Researcher: The target is the minor tail protein from Wilnyevirus, possibly just one domain of it: MSWQVELTKSLDEEGIVAYDVLDSTGHSLRVDVGTRQAIEIYRRGSAIGFSILEWDETGGLISEEHHTSIGLGEPTPVTIPLLVDITTSIYSEYE

The starting minibinder is: QRRRRRRRLKILLRVLRSMYNFVAKNSNPEDFYFSEEILELLSAVFRFVRYSKDNGDDVDFDHMYRILDVIAQLIEELERRRQQ

Modeller: All the structures and binding effects we discuss are computed, not measured.

Researcher: The first mutant combines R7A, V15I and Y65W. In the binder's first helix, Arg7 rests against target Tyr94, and Val15 grazes target Thr68 and Ile86. In its third helix, Tyr65 lies against target His66 and His67 and hydrogen-bonds to the His66 backbone. Would these changes give a firmer hold?

Modeller: No, the predicted hold is far weaker, and the starting design remains the parent. The mutant finds no reliable placement on the target. A shortened side chain at 7 or a bulkier ring at 65 could be responsible, but the changes cannot be separated here.

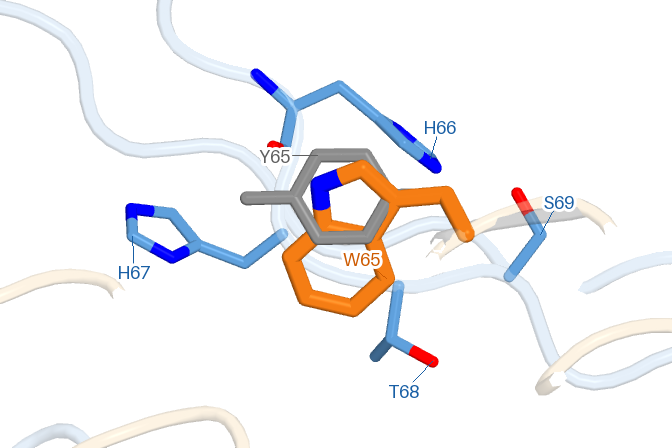
Y65W near target His66, His67, Thr68 and Ser69, with the mutant overlaid on the parent's pose, the old side chain gray, the new one orange and target residues blue. Only one of the repeated predictions is pictured each time, with dashes for its possible hydrogen bonds; the text counts only contacts that most of the models share.

Researcher: How does R7N alone, replacing the arginine beside target Tyr94, affect recognition?

Modeller: Predicted recognition suffers badly, with no dependable binding arrangement. Arginine's long, positively charged side chain can lie along an aromatic ring, and I infer that short, neutral asparagine cannot substitute for it.

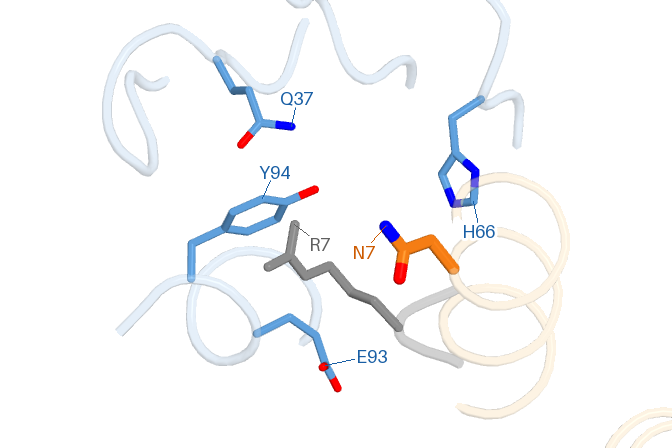
R7N with target Gln37, His66, Glu93 and Tyr94.

Researcher: Binder Asp69, in the third helix, hydrogen-bonds to the backbone of target Ser69. Is D69Q affinity-enhancing, affinity-reducing or neutral?

Modeller: Neutral in the prediction, so the parent stays. Gln69 only brushes target Ser69, while binder Arg7 gains contact with target Glu93 and binder Tyr65 with target Thr68. The hydrogen bond seems dispensable, or those gains offset its loss.

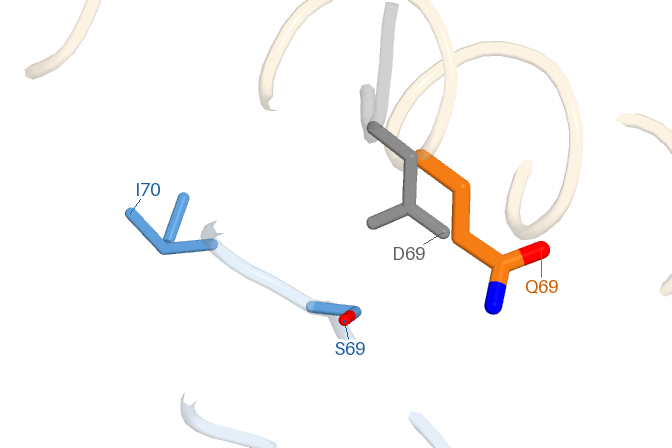
D69Q with target Ser69 and Ile70.

Researcher: Next, D69V replaces that same aspartate, and R4E replaces a first-helix arginine that forms salt bridges with target Glu54 and Glu65. Stronger or weaker than the parent?

Modeller: Much weaker, as modelled, with no credible complex. Putting a negative charge beside those glutamates probably turns attraction into repulsion. Valine is also a poor helix former, so either change may contribute.

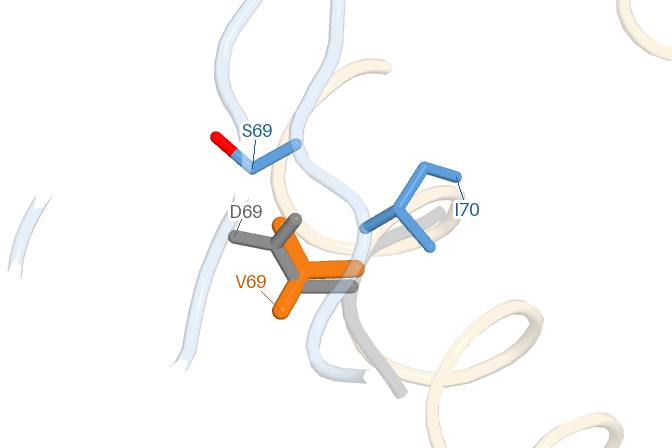
D69V with target Ser69 and Ile70.

Researcher: Binder Ile11 nestles among target His67, Ile90, Glu93 and Tyr94, and binder Glu79 touches target Val78. Would I11K and E79W, together with D69Q beside target Ser69, tighten the grip?

Modeller: No, the expected grip is far looser, and the binder has no clear position. D69Q was tolerated alone, which points toward the others. Lysine may bury a charge where isoleucine supplied a nonpolar surface, though the large tryptophan could also interfere.

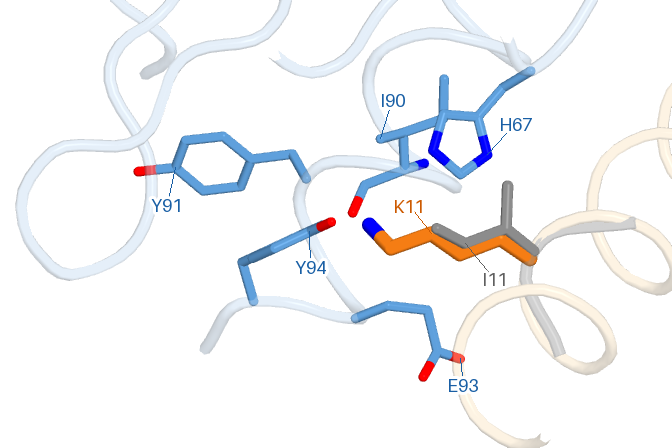
I11K, overlaid on the parent's pose, with target His67, Ile90, Tyr91, Glu93 and Tyr94.

Researcher: R7Y again replaces the arginine against target Tyr94, while E76D shortens a third-helix glutamate lying on target Gly71 and Leu72. What happens to recognition?

Modeller: It falls sharply in the prediction, leaving no trustworthy pose. Alanine, asparagine and tyrosine at 7 have now all appeared in much poorer mutants, consistent with a need for arginine's reach and charge. Only asparagine was isolated, however, and Asp76 may simply be too short.

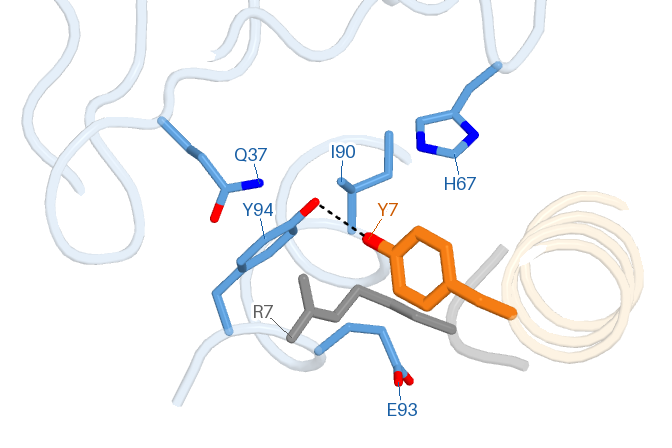
R7Y with target Gln37, His67, Ile90, Glu93 and Tyr94.

Researcher: Binder Lys10, in the first helix, leans on target Glu93. How would you classify K10S?

Modeller: Its computed effect on affinity is neutral, and it is not kept. Serine still touches target Glu93, although binder Phe22 loses contact with target Val78. A positive charge at 10 appears unnecessary.

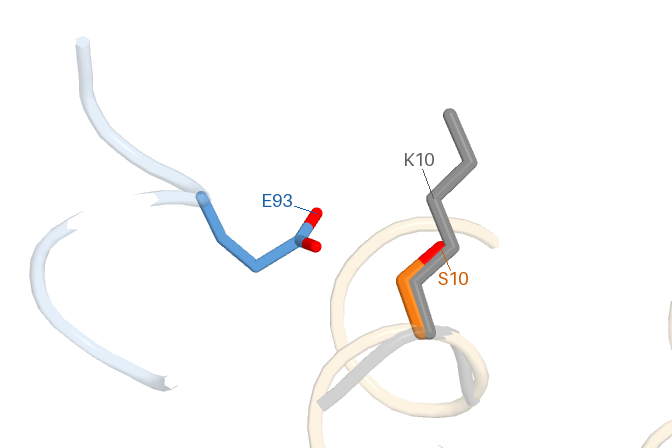
K10S with target Glu93.

Researcher: Binder Arg8 lies against target Glu65 and His67, forming a salt bridge with the glutamate. Is R8F stronger or weaker when paired with E76S, at the contact with target Gly71 and Leu72?

Modeller: Far weaker, by prediction, with no convincing docking. Phenylalanine cannot form the salt bridge, and serine offers little length to reach the target loop. Either loss could explain it.

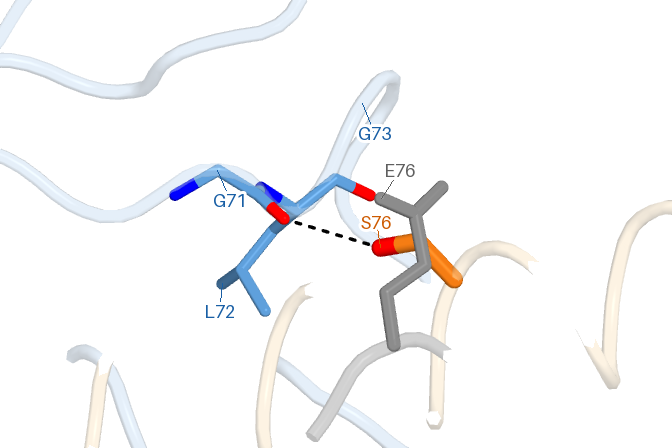
E76S with target Gly71, Leu72 and Gly73.

Researcher: Now I11T, R14S and R82I. Binder Ile11 sits in the patch around target Ile90. Binder Arg14 touches target Ser89, hydrogen-bonds to Ser92 and forms a salt bridge with Glu93, while binder Arg82 skims target Val78. Would this hold more firmly?

Modeller: No, much less firmly in the model, which cannot settle on a complex. Threonine offers less nonpolar surface, and serine lacks arginine's charge and reach. These losses seem likelier causes than the marginal contact at 82, but none is isolated.

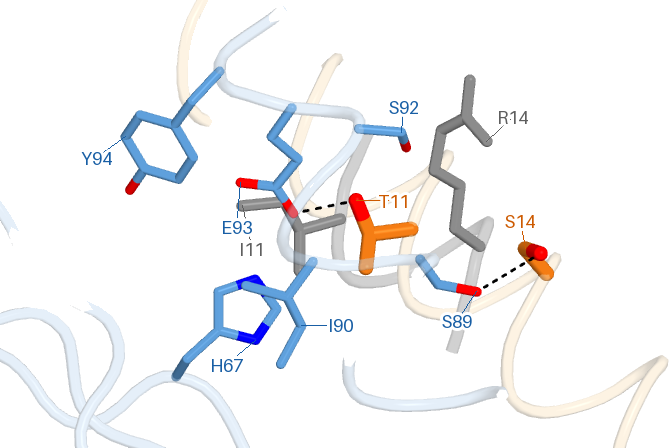
I11T and R14S with target His67, Ser89, Ile90, Ser92, Glu93 and Tyr94.

Researcher: Binder Ser18, further along the first helix, touches target Asp85 and hydrogen-bonds to Ser89. What does S18Y do to recognition?

Modeller: Predicted recognition deteriorates greatly, and no reliable pose emerges. The position faces the target's helix closely, so there is probably too little room for an aromatic ring.

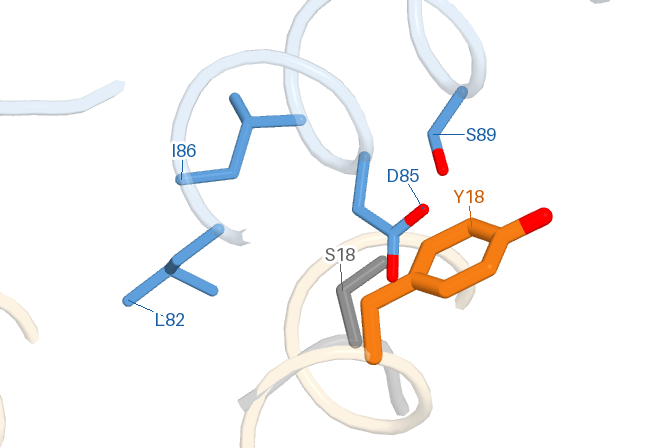
S18Y, overlaid on the parent's pose, with target Leu82, Asp85, Ile86 and Ser89.

Researcher: Take R4N, Y65H and L68I. Binder Arg4 pairs with target Glu54 and Glu65, binder Tyr65 covers target His66 and His67, and binder Leu68 lightly touches target His67, Thr68 and Ser69. Enhancing, reducing or neutral?

Modeller: Affinity-reducing, as computed, so the parent stands. Binder Asn4 makes no lasting contact. Binder His65 still lies against both target histidines and hydrogen-bonds to their backbones, while binder Ile68 just grazes target Thr68 and Ser69. The lost salt bridges are a plausible cause, fitting the earlier R4E mutant, though neither isolates position 4.

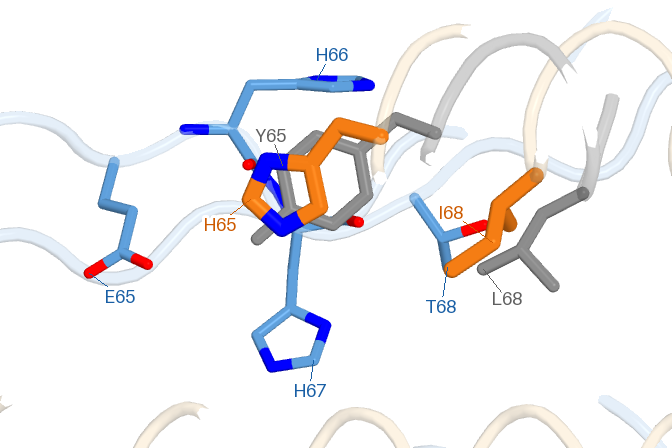
Y65H and L68I with target Glu65, His66, His67 and Thr68.

Researcher: What about R14K, V15I and Q83L? Binder Arg14 engages target Ser89, Ser92 and Glu93, binder Val15 hardly reaches target Thr68 and Ile86, and binder Gln83, near the chain's end, has no consistent contact. Stronger or weaker?

Modeller: Much stronger in the prediction, and this becomes the parent. Lys14 keeps the hydrogen bond and salt bridge, Ile15 fits against target Thr68, Ile86 and Ile90, and Leu83 stays clear. Binder Arg7, Leu12 and Ile75 gain contacts with target Glu93, His67 and Leu82 respectively, while binder Tyr65 loses its packing against target His66.

Isoleucine's extra carbon may fill a nonpolar gap. Still, V15I is never isolated, and it was also in the very first mutant, which fared poorly.

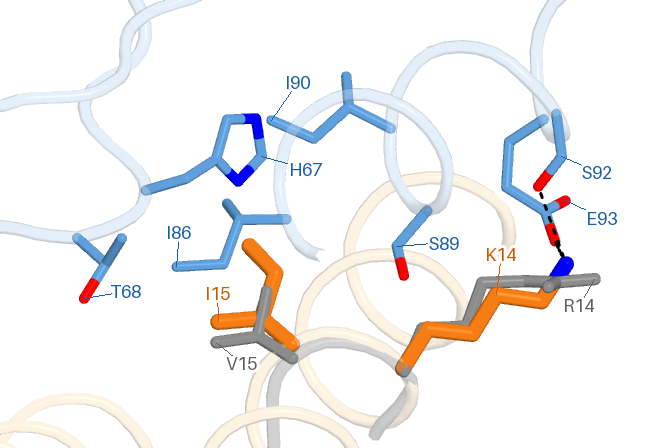
R14K and V15I with target His67, Thr68, Ile86, Ser89, Ile90, Ser92 and Glu93.

Researcher: In this parent, binder Glu79 rests on target Thr79. Would E79L give a firmer hold?

Modeller: Yes, a firmer predicted hold, and it is carried forward. Leu79 only brushes target Val78 and Thr79. Binder Tyr65 regains packing on target His66 but loses its backbone hydrogen bond, and binder Glu76 gains contact with target Leu72. Binder Leu12 and Met19 loosen from target His67 and Ile70.

These contacts do not clearly explain the gain. Removing a negative charge near an acidic target may help, as may leucine's preference for helices.

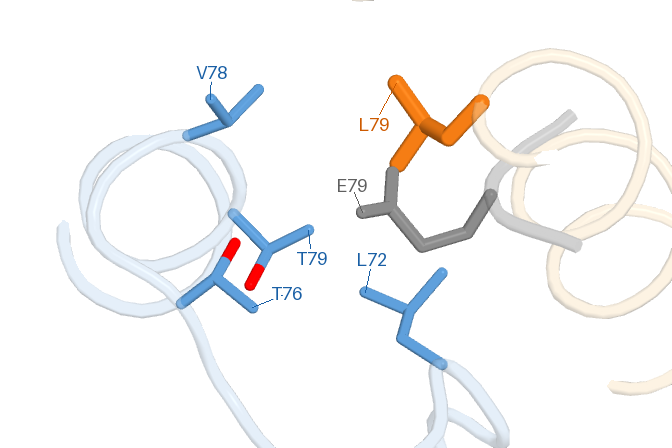
E79L with target Leu72, Thr76, Val78 and Thr79.

Researcher: Binder Phe22, in the first helix, now sits against target Val78, Thr79 and Leu82, and binder Asp69 only skims target Ser69. How do F22S and D69T affect recognition?

Modeller: It is predicted to suffer severely, with no well-defined complex. Serine cannot cover that largely nonpolar patch, making F22S a likely cause. But threonine, like valine before it, branches close to the backbone and may disturb the helix at 69.

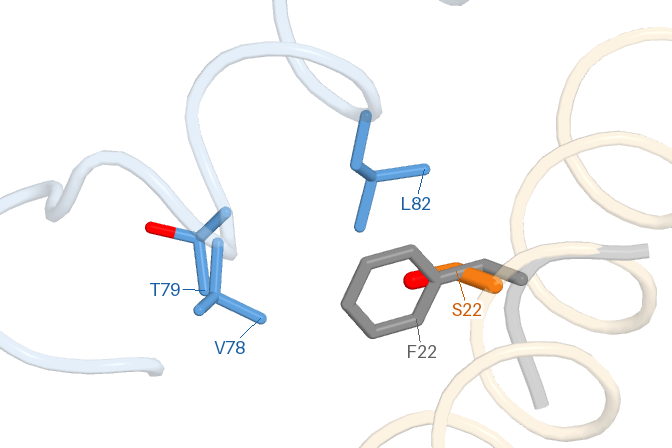
F22S with target Val78, Thr79 and Leu82.

Researcher: Classify M19I, I75S and L79S together. All replace light contacts: binder Met19 with target Ile70 and Leu82, binder Ile75 with target Leu72, and binder Leu79 with target Val78 and Thr79.

Modeller: Affinity-reducing in the model, so none is kept. Ile19 settles against target Ile70, but neither serine maintains a contact, and binder Ala72 loses target Ile70. Binder Phe22 gains target Leu72, and binder Tyr65 adds a hydrogen bond to target His67 and contact with Thr68. Those gains may not compensate for a less hydrophobic, less stable third helix.

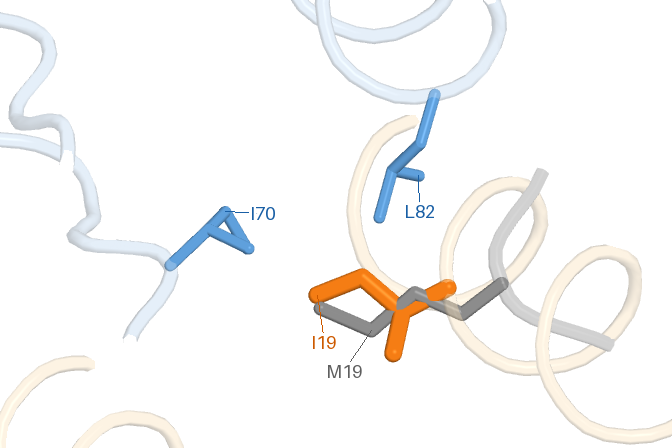
M19I with target Ile70 and Leu82.

Researcher: Binder Ser18 now only grazes target Leu82, Asp85 and Ser89, and binder Glu76 lies against target Leu72. Is S18D with E76Q stronger or weaker?

Modeller: Stronger, as predicted, making this the new parent. Asp18 touches target Asp85 and hydrogen-bonds to Ser89, while Gln76 stays on target Leu72. The neighbouring aspartates should repel, so the result is not obvious. The hydrogen bond and the removal of charge at 76 may outweigh that cost, but neither change can take sole credit.

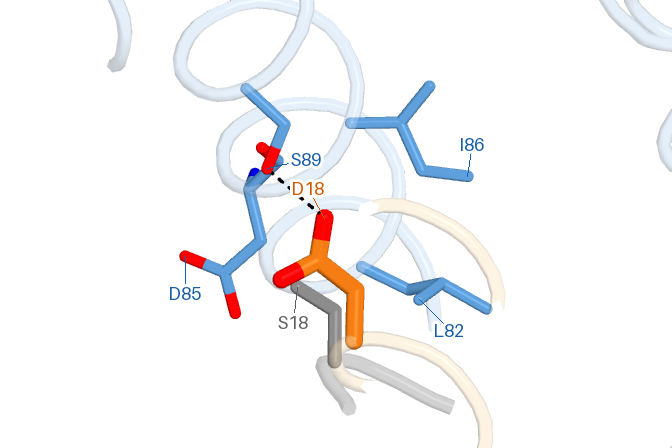
S18D with target Leu82, Asp85, Ile86 and Ser89.

Researcher: Binder Leu12, in the first helix, has no persistent target contact in this parent. Would L12R improve the hold?

Modeller: No, the computed hold is far weaker. Arg12 just reaches target His67, and binder Tyr65 loses its packing against target His66 and His67. Binder Lys10 gains a salt bridge with target Glu93, binder Ile15 gains target Ile90, and binder Gln76 hydrogen-bonds to the target Ser69 backbone. Binder Asp18 also moves away from target Asp85. Since the outcome is poor despite all this, I suspect leucine supports the binder's own packing and helps position Tyr65.

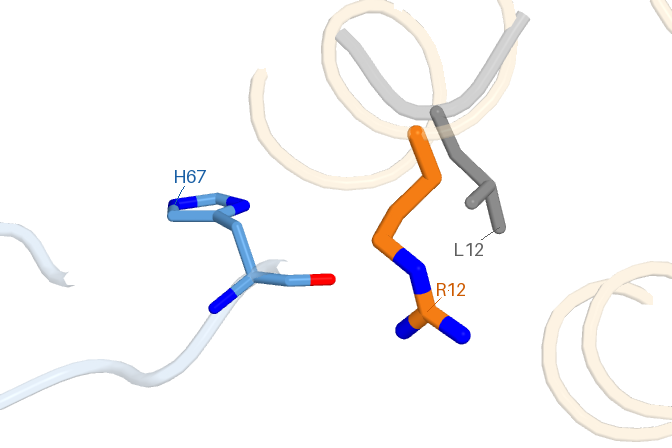
L12R with target His67.

Researcher: Binder Lys10 touches target Glu93 in the parent. What does K10R do to recognition?

Modeller: Predicted recognition is essentially unchanged, and the parent stays. Arg10 adds a salt bridge with target Glu93, and binder Tyr65 hydrogen-bonds to the target His67 backbone. As with K10S, the position seems tolerant, perhaps because binder Lys14 already pairs with that glutamate.

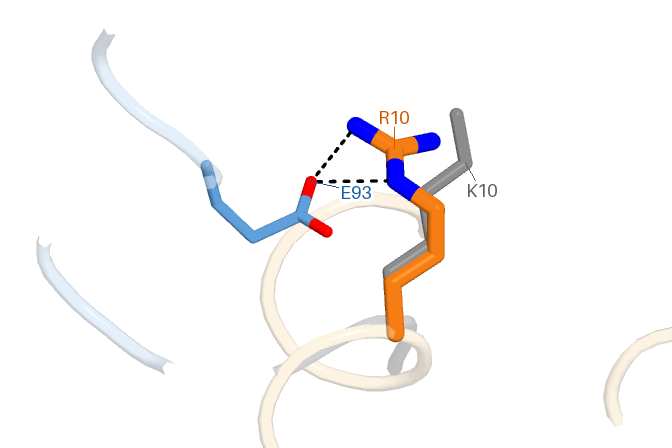
K10R with target Glu93.

Researcher: Now K10R, beside target Glu93, comes with Y20N and I75L. Binder Tyr20 makes no regular target contact, and binder Ile75 rests on target Leu72. Enhancing, reducing or neutral?

Modeller: Strongly affinity-reducing in the prediction, without a reliable complex. K10R was neutral alone, so suspicion falls on the others. Tyr20 may support the binder's fold, or leucine's different branching may fit poorly at 75.

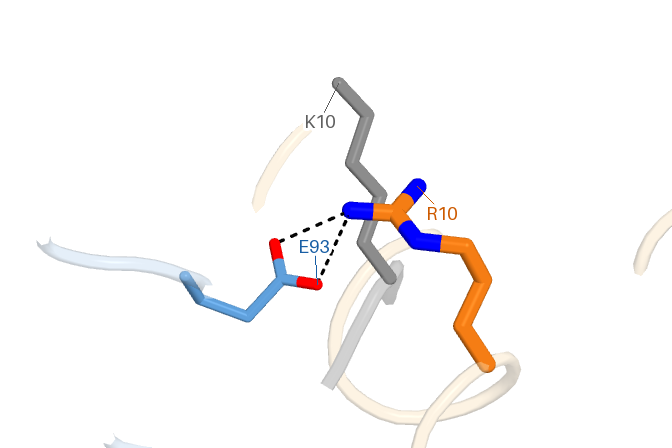
K10R with target Glu93.

Researcher: Which design is best overall?

Modeller: The one carrying R14K, V15I, Q83L, E79L, S18D and E76Q. It has a confidently modelled interface and is predicted to bind far better than the start: QRRRRRRRLKILLKILRDMYNFVAKNSNPEDFYFSEEILELLSAVFRFVRYSKDNGDDVDFDHMYRILDVIAQLIQELLRRRLQ

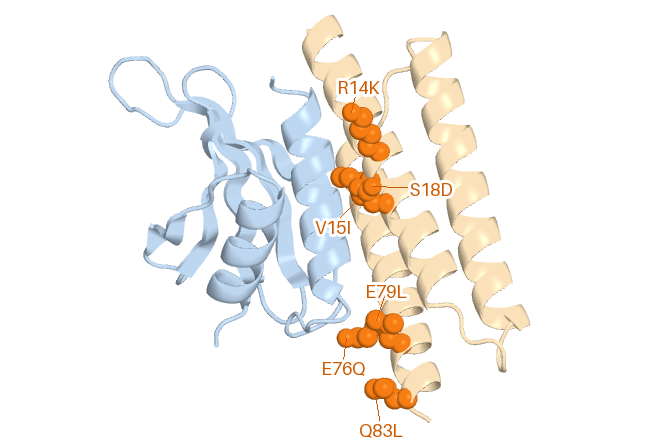
The whole final complex, with the target pale blue, the binder pale orange and side chains that differ from the start as orange spheres.

Researcher: What does this target want from a binder?

Modeller: The predictions favor a first helix that combines positive charges with a nonpolar strip. Binder Arg7 meets target Glu93 and Tyr94, binder Arg8 pairs with target Glu65, and binder Lys14 engages target Ser92 and Glu93. Binder Ile11 and Ile15 cover target His67, Thr68, Ile86 and Ile90, binder Met19 meets target Ile70, and binder Phe22 covers target Val78, Thr79 and Leu82. Position 18 suits a small side chain that can hydrogen-bond to target Ser89.

On the third helix, they favor Tyr65 along target His66 to Thr68, Ala72 against target Ile70, Ile75 and Gln76 against target Leu72, and leucine at 79. Position 10 is tolerant, and 69 accepts glutamine.

The clearest things to avoid are asparagine at 7, an aromatic ring at 18 and arginine at 12. Less certainly, because the changes came in groups, the predictions disfavor removing the positive charges at 4, 8 and 14, making 11, 22 or 75 polar, shortening 76, or replacing Tyr20.